# Design review: a nanobody against a Pseudomonas DUF2591 protein

## The starting design

The target is a DUF2591 domain-containing protein from Pseudomonas, possibly a single domain of it. All structures and binding outcomes here come from computed interfaces, not from measurements.

Target sequence: MMRYQTVELNDLEGWWLDYVIAGEVCEYGTNVSWRPGGYGADLTISVRKGPWKKFSPSTLWADAGPLIEEFRISLKHFDQGGWEASLESGESFTHHFPLIAAMKVLAMSKDKDGFQIQMYS

Starting nanobody: EVQLVESGGGLVQPGGSLRLSCAASGRTISSYNMGWFRQAPGQEREFVALIRRYRGRTDYSDSAKGRFTISRDNAKNTVYLQMNSLKPEDTGVYFCAAGRSVFSEFGYWGQGTQVTVSS

The predicted pose of the binder on its target:
Amino acid sequence: MMRYQTVELNDLEGWWLDYVIAGEVCEYGTNVSWRPGGYGADLTISVRKGPWKKFSPSTLWADAGPLIEEFRISLKHFDQGGWEASLESGESFTHHFPLIAAMKVLAMSKDKDGFQIQMYS
Amino acid sequence: EVQLVESGGGLVQPGGSLRLSCAASGRTISSYNMGWFRQAPGQEREFVALIRRYRGRTDYSDSAKGRFTISRDNAKNTVYLQMNSLKPEDTGVYFCAAGRSVFSEFGYWGQGTQVTVSS
């Protein structure tokens, strides 16, 4: 049985946030891998045994943009330098970085059980 | 602990339709990714359809695309598989499955319901 760590929304950072988003948006059968990096792991994915590619919607606009468009995520800048991301359904999340706000609001759940992150075996 | 019970299987002619139901108890399905798998005799269990807990995004196997539709009714705690344009190769036992992890195998399975497509 694989090991999992339960993580709350406020604690989703770096590749953990990208991991949760990948699970919500990638095709069934997508493989995922990660390796240590300078500020955490790099998350990579392979769709149907295709080439491995980096997936970092929390930091890369090229990865986030299609998701922002698909899910109609609104972004609003505040004078204090923060960003609010919101969905048409009414959820919102505020963060200093706009892509983190966007991916956090996309990951939001009313479920109190948190997010399960696959750990090394 | 979530318990899953499938129903709606049966014998149908090629070109026909069936609607499978998966009634869940113990926990609400809103907390799970829900899927349908099938298994023919002598073959490995294969993926048919998935509906994700967030935003209801769906995936289908190549053989199911365009013919099958997965849906869920959170109020009835039930997942459905609408199967149209059925073919003999769709014959098998159909299993409902539930999972919480974004990339893990499904952890909870029903007993299965038999679907037979033959003239």

Numbering is sequential along each chain and follows no antibody scheme.

The binder's CDR2 lies along the end of a target helix and the following loop, from G23 to Y28, and also forms salt bridges with target E70 and E91. Framework residues F37 and F47 rest against target Y28. In CDR3, V102 and F103 cover a patch around target Y19 and G23, while R100 pairs with target D111 and D113.

Each round makes replacements in the running best, and they carry forward only if predicted binding improves.

## CDR1 and CDR2 along the target's acidic face

Round 1 tries R57Y in CDR2, where the arginine forms a salt bridge with target E70, packs against V25 and hydrogen-bonds to its backbone. Predicted binding is reduced. The model cannot place the variant reliably, perhaps because tyrosine has no charge to offer E70.

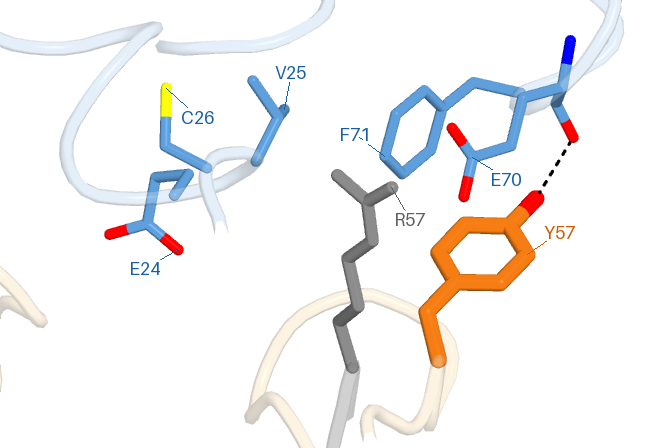
R57Y near target V25, E70 and F71, with the old side chain gray, the new one orange and target residues blue. Throughout, dashed lines are the polar contacts of just the one model drawn; some don't hold up in repeat predictions, and the text doesn't count them.

Round 2 makes S31Y in CDR1, at a serine that just grazes target D111. Predicted binding is unchanged. The ring meets target D113 while binder R55 loses contact with target F71, possibly an even trade.

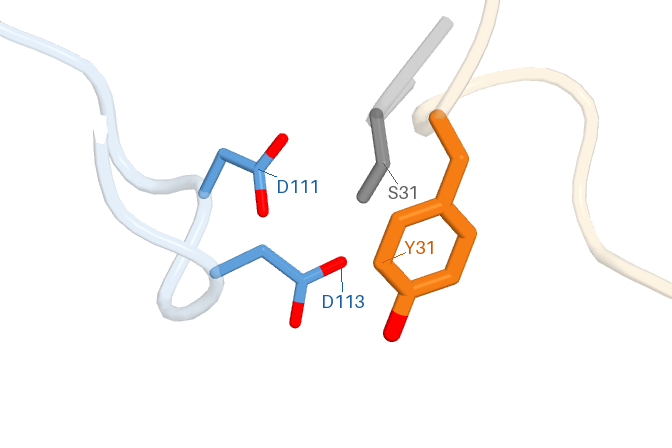
S31Y with target D111 and D113.

Round 3 brings R53K to CDR2, where the arginine only brushes target E24 and G114. The model finds binding about as likely as before. Lysine keeps the charge and the light touch on E24, so little seems to change locally; binder F103 picks up target T30.

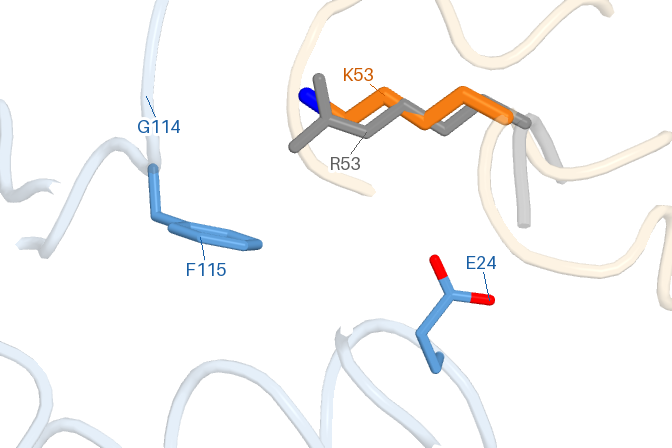
R53K with target E24, G114 and F115.

Round 4 tests R52L. This CDR2 arginine lies against target E24 and hydrogen-bonds to the backbone of G23, E24 and C26. The variant is less likely to bind, by the model, and has no dependable pose. Leucine's side chain cannot hydrogen-bond, which probably leaves that backbone without a partner.

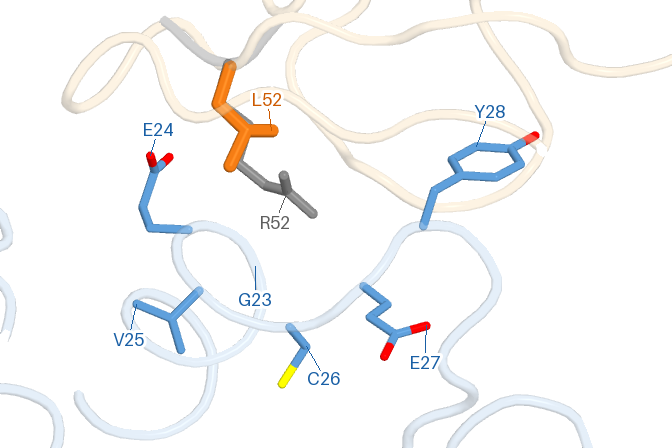
R52L laid onto the earlier design's pose, beside target G23 through Y28.

Round 5 combines R55N+D59N in CDR2. R55 touches target F71, pairs with E91 and bonds to the V105 backbone; D59 contacts target E27 and Y28, including the Y28 backbone. Predicted binding falls, and the pose becomes uncertain. Losing the arginine's reach and charge could explain it, but neither replacement is tested alone.

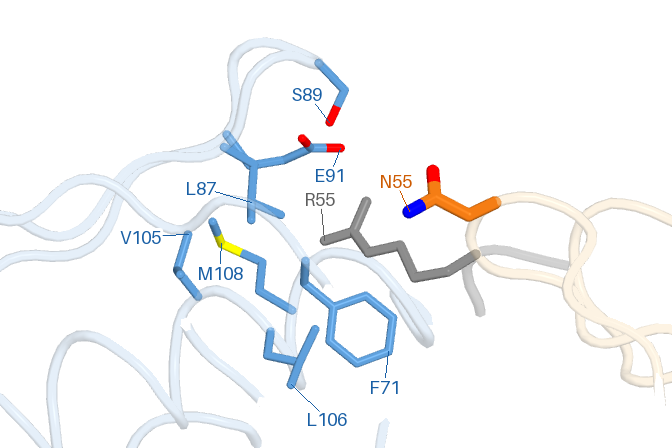
R55N with target F71, E91 and V105.

Round 6 pairs N33T+R52Q, changing a CDR1 asparagine with no lasting target contact and the arginine that grips the target backbone. Binding becomes less likely in the model, which settles on no clear placement. Glutamine may be too short to reproduce the arginine's bonds, though threonine could also contribute.

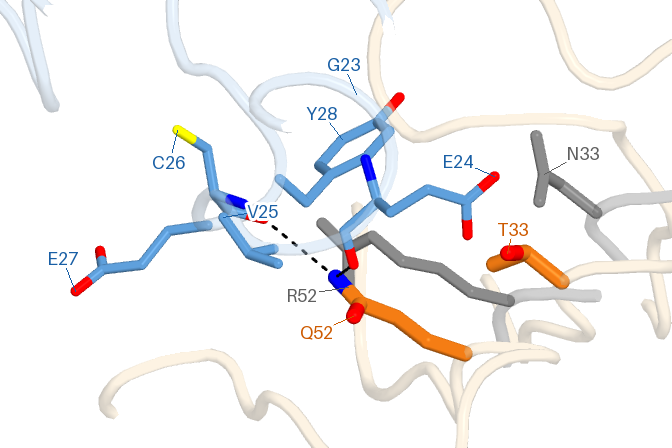
N33T+R52Q beside target G23 through Y28.

## CDR3 and the surfaces around target Y19 and Y28

Round 7 makes F103I in CDR3, where the ring sits against target Y19, A22, G23 and V32. Predicted binding is improved, and this becomes the running best. Isoleucine keeps those partners, but the pose shifts. Binder Y54 gains target F71 and R55 meets target R72 despite their like charges, while L50 eases off target Y28 and R52 loosens its hold on G23 and E24. A smaller hydrophobic side chain may let the whole nanobody seat better.

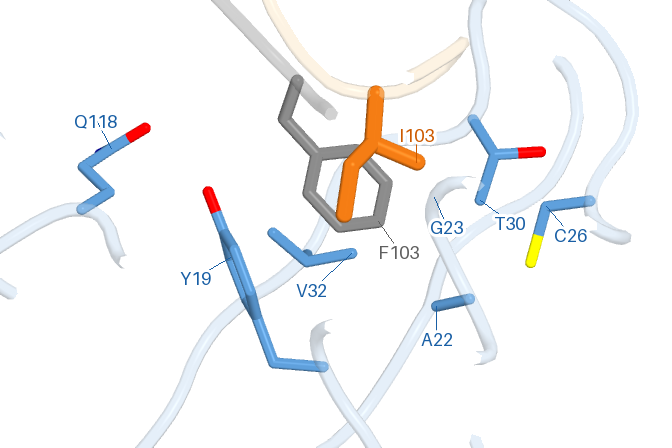
F103I with target Y19, A22, G23 and V32.

Round 8 tries S101Y, at a CDR3 serine lying against target G23. Predicted binding is sharply reduced. No reliable pose emerges, suggesting that a ring cannot fit so close to the target helix.

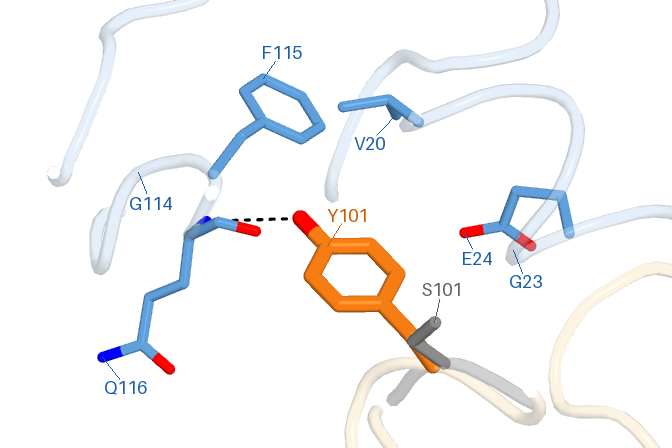
S101Y with target V20, G23 and E24.

Round 9 tests I103W at the isoleucine covering target Y19, A22, G23 and V32. This design is less likely to bind, by the model, and its placement is unresolved. Since isoleucine also outperforms phenylalanine, the patch probably has limited room.

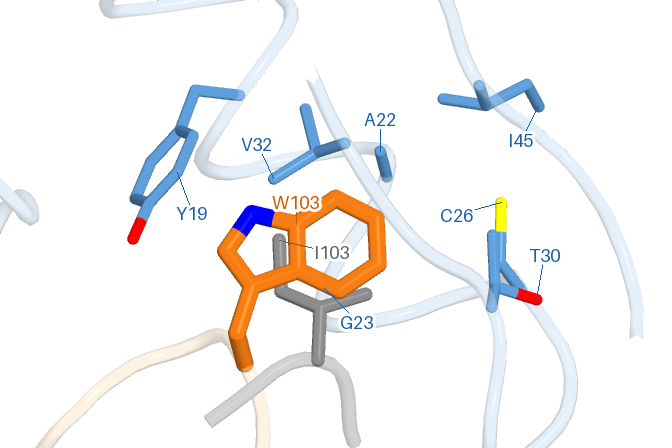
I103W with target Y19, A22, G23 and V32.

Round 10 introduces L50D in CDR2, where leucine now only skims target Y28. Predicted binding drops steeply, leaving no trustworthy pose. So light a contact does not explain the loss; a partly buried charge beside the aromatic ring may be the cost.

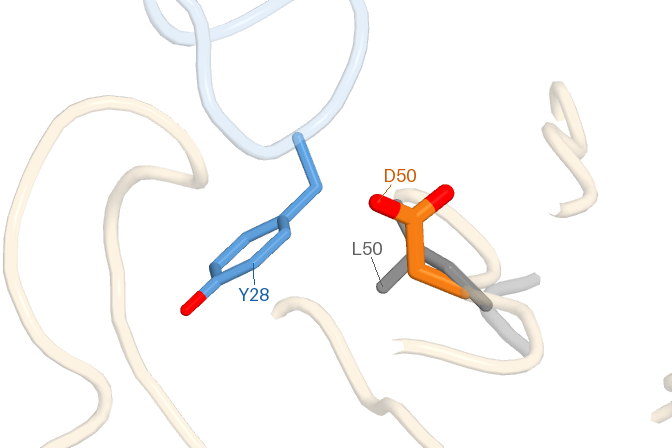
L50D with target Y28.

## Around target E24, E70 and the interface rim

Round 11 joins N33D+R53L. N33 still has no stable partner, but R53 now forms a salt bridge with target E24, touches K110 and bonds to its backbone. Predicted binding is reduced, with no well-defined complex. Both replacements make the binder more negative near E24, a plausible cause that cannot be assigned to either alone.

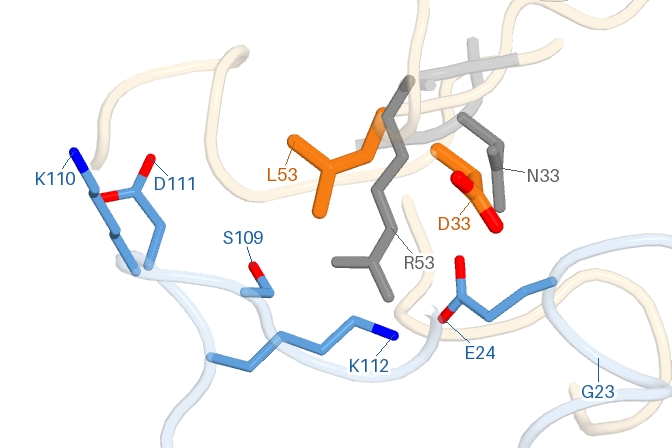
N33D+R53L with target E24 and K110.

Round 12 makes R52S, at an arginine that still bonds to the backbone of target E24 and C26. The model rates binding less likely. Serine makes no lasting contact, presumably being too short. Binder L50 returns to target Y28, and D59 presses against the like-charged target E27.

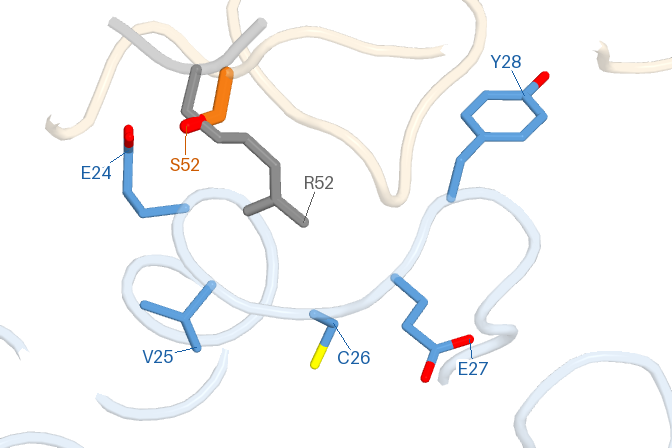
R52S beside target E24 through Y28.

Round 13 tries R57E, where the arginine holds target E70 and the V25 backbone. Predicted binding is greatly reduced, and the model finds no convincing placement. Glutamate probably repels E70, which would explain a heavier loss than with neutral tyrosine.

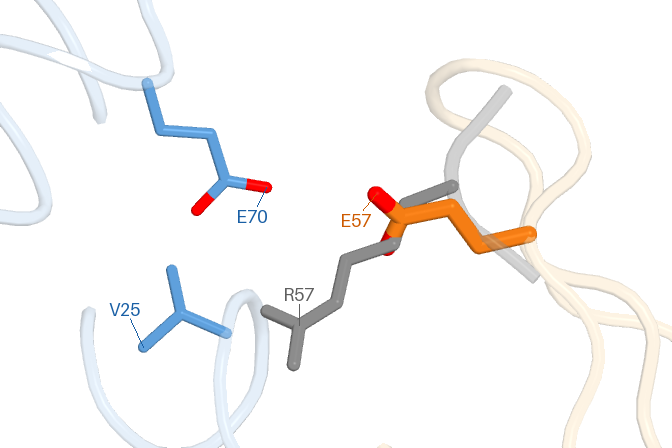
R57E with target V25 and E70.

Round 14 makes E105D in CDR3, at a glutamate in faint contact with target Y4. Predicted binding holds level. The shorter aspartate has no steady partner, so this position appears peripheral.

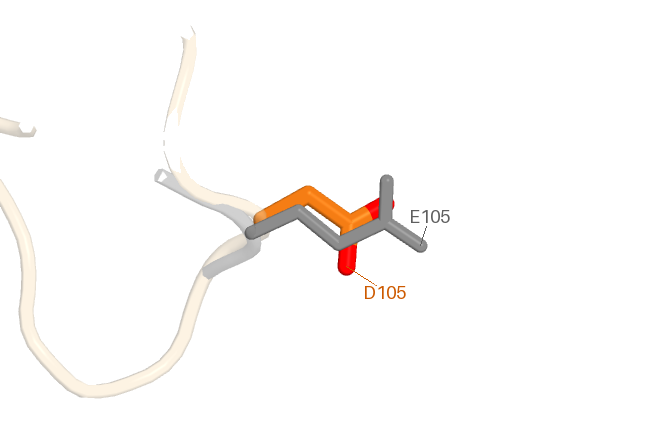
E105D, with no target residue close enough to draw.

Round 15 tests N33H alone, at the CDR1 asparagine that lacks a regular target contact. The result is more likely to bind, by the model, and becomes the running best. Histidine packs against target E24 and hydrogen-bonds to it, while binder R52 gives up its bond to the E24 backbone. The ring seems to bridge a gap that asparagine leaves open.

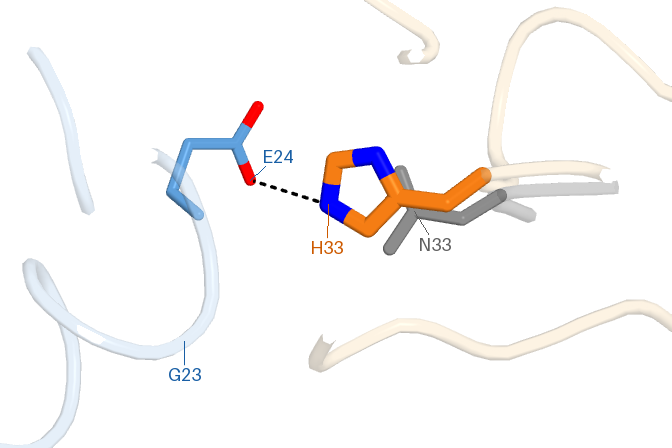
N33H with target G23 and E24.

Round 16 tries R52Y, with the arginine now bonded only to the target C26 backbone. Predicted binding stays about the same. Tyrosine keeps that bond and lies against target E24 and V25; binder R57 also gains packing on V25, while D59 nears the like charge of target E27. With H33 present, reach and hydrogen bonding seem sufficient at 52, even without a charge.

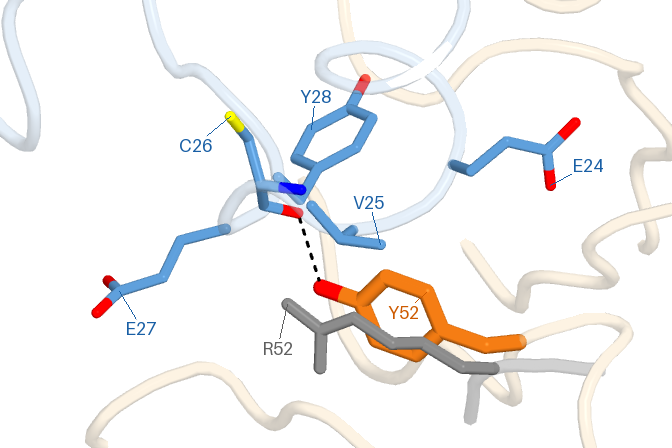
R52Y with target E24, V25 and C26.

Round 17 combines R52H+Y54L in CDR2. R52 bonds to the target C26 backbone, and Y54 rests on target F71 and K110. Predicted binding is improved, making this the running best. H52 bonds to the target E24 backbone, L54 meets target F71 and L106, and binder D59 adds packing on target Y28. Leucine plausibly suits that hydrophobic pair while histidine preserves a backbone bond, but their contributions cannot be separated.

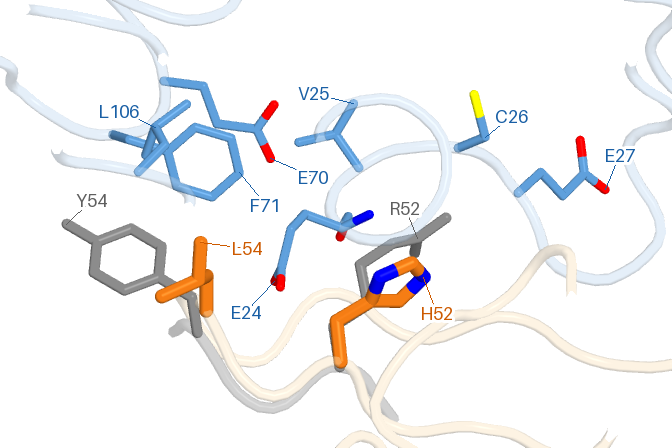
R52H+Y54L with target E24, C26, F71 and L106.

## The target's Y28 loop and Y19 patch

Round 18 makes D59Q, at the aspartate that touches target E27 and Y28 and bonds to the Y28 backbone. Predicted binding is unchanged. Glutamine keeps these contacts, suggesting that the charge is dispensable. Binder H52 gains target V25, while framework D62 loses its salt bridge to target R48 and K65 moves away from that like charge.

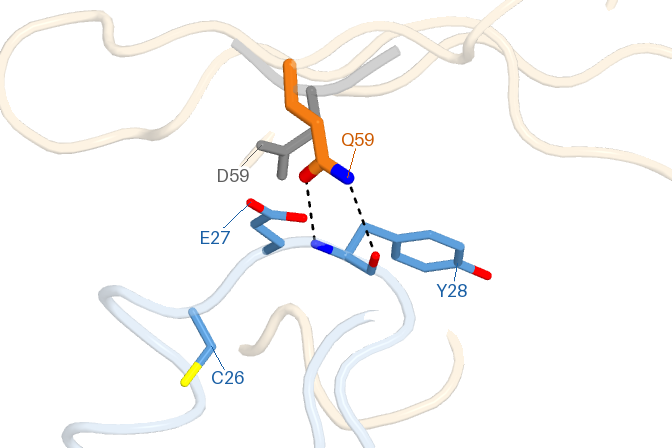
D59Q with target C26, E27 and Y28.

Round 19 tests I103Q, where isoleucine contacts target Y19, A22, G23 and V32. The variant is far less likely to bind, by the model. Glutamine retains only V32, probably because a polar amide suits this nonpolar patch poorly. Binder Y32 gains a bond to target D111 and L50 meets target Y28, but D62 and K65 part from target R48.

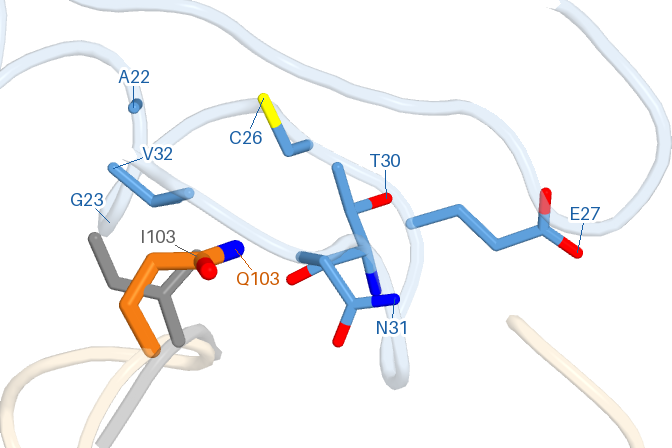
I103Q with target A22, G23 and V32.

## The resulting design

The best design overall carries N33H+R52H+Y54L+F103I. Its predicted binding is greatly improved over the start, and its interface is modelled with confidence.

Final nanobody: EVQLVESGGGLVQPGGSLRLSCAASGRTISSYHMGWFRQAPGQEREFVALIHRLRGRTDYSDSAKGRFTISRDNAKNTVYLQMNSLKPEDTGVYFCAAGRSVISEFGYWGQGTQVTVSS

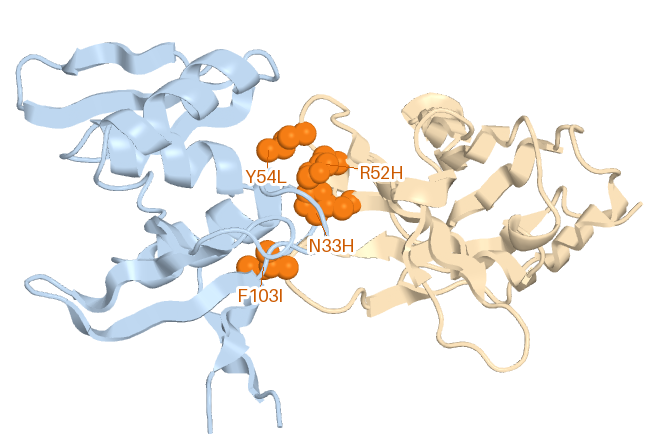
The final complex, with the target pale blue, the binder pale orange and side chains differing from the start as orange spheres.

## What this target wants

The predictions favor a compact hydrophobic side chain at binder 103, against target Y19, A22, G23 and V32. Isoleucine does best among those tried; larger rings and polar glutamine do worse. Nearby, serine at 101 is strongly preferred to tyrosine.

Along target G23 to C26, the model favors histidine at binder 33 and a side chain at 52 that can reach and hydrogen-bond to the backbone, as arginine, tyrosine and histidine do. Leucine and serine fall short there. Binder R57 is worth keeping opposite target E70, and R53 pairs with target E24, though its role is never isolated in the shifted pose.

Binder L54 fits against target F71 and L106, with support only in combination with H52. Target Y28 is covered by binder F37, F47 and F106 and bonded by aspartate or glutamine at 59. The replacements tried at 31 and 105 make little predicted difference. Above all, the predictions argue against acids at binder 50 and 57, bulk at 101 and polarity at 103.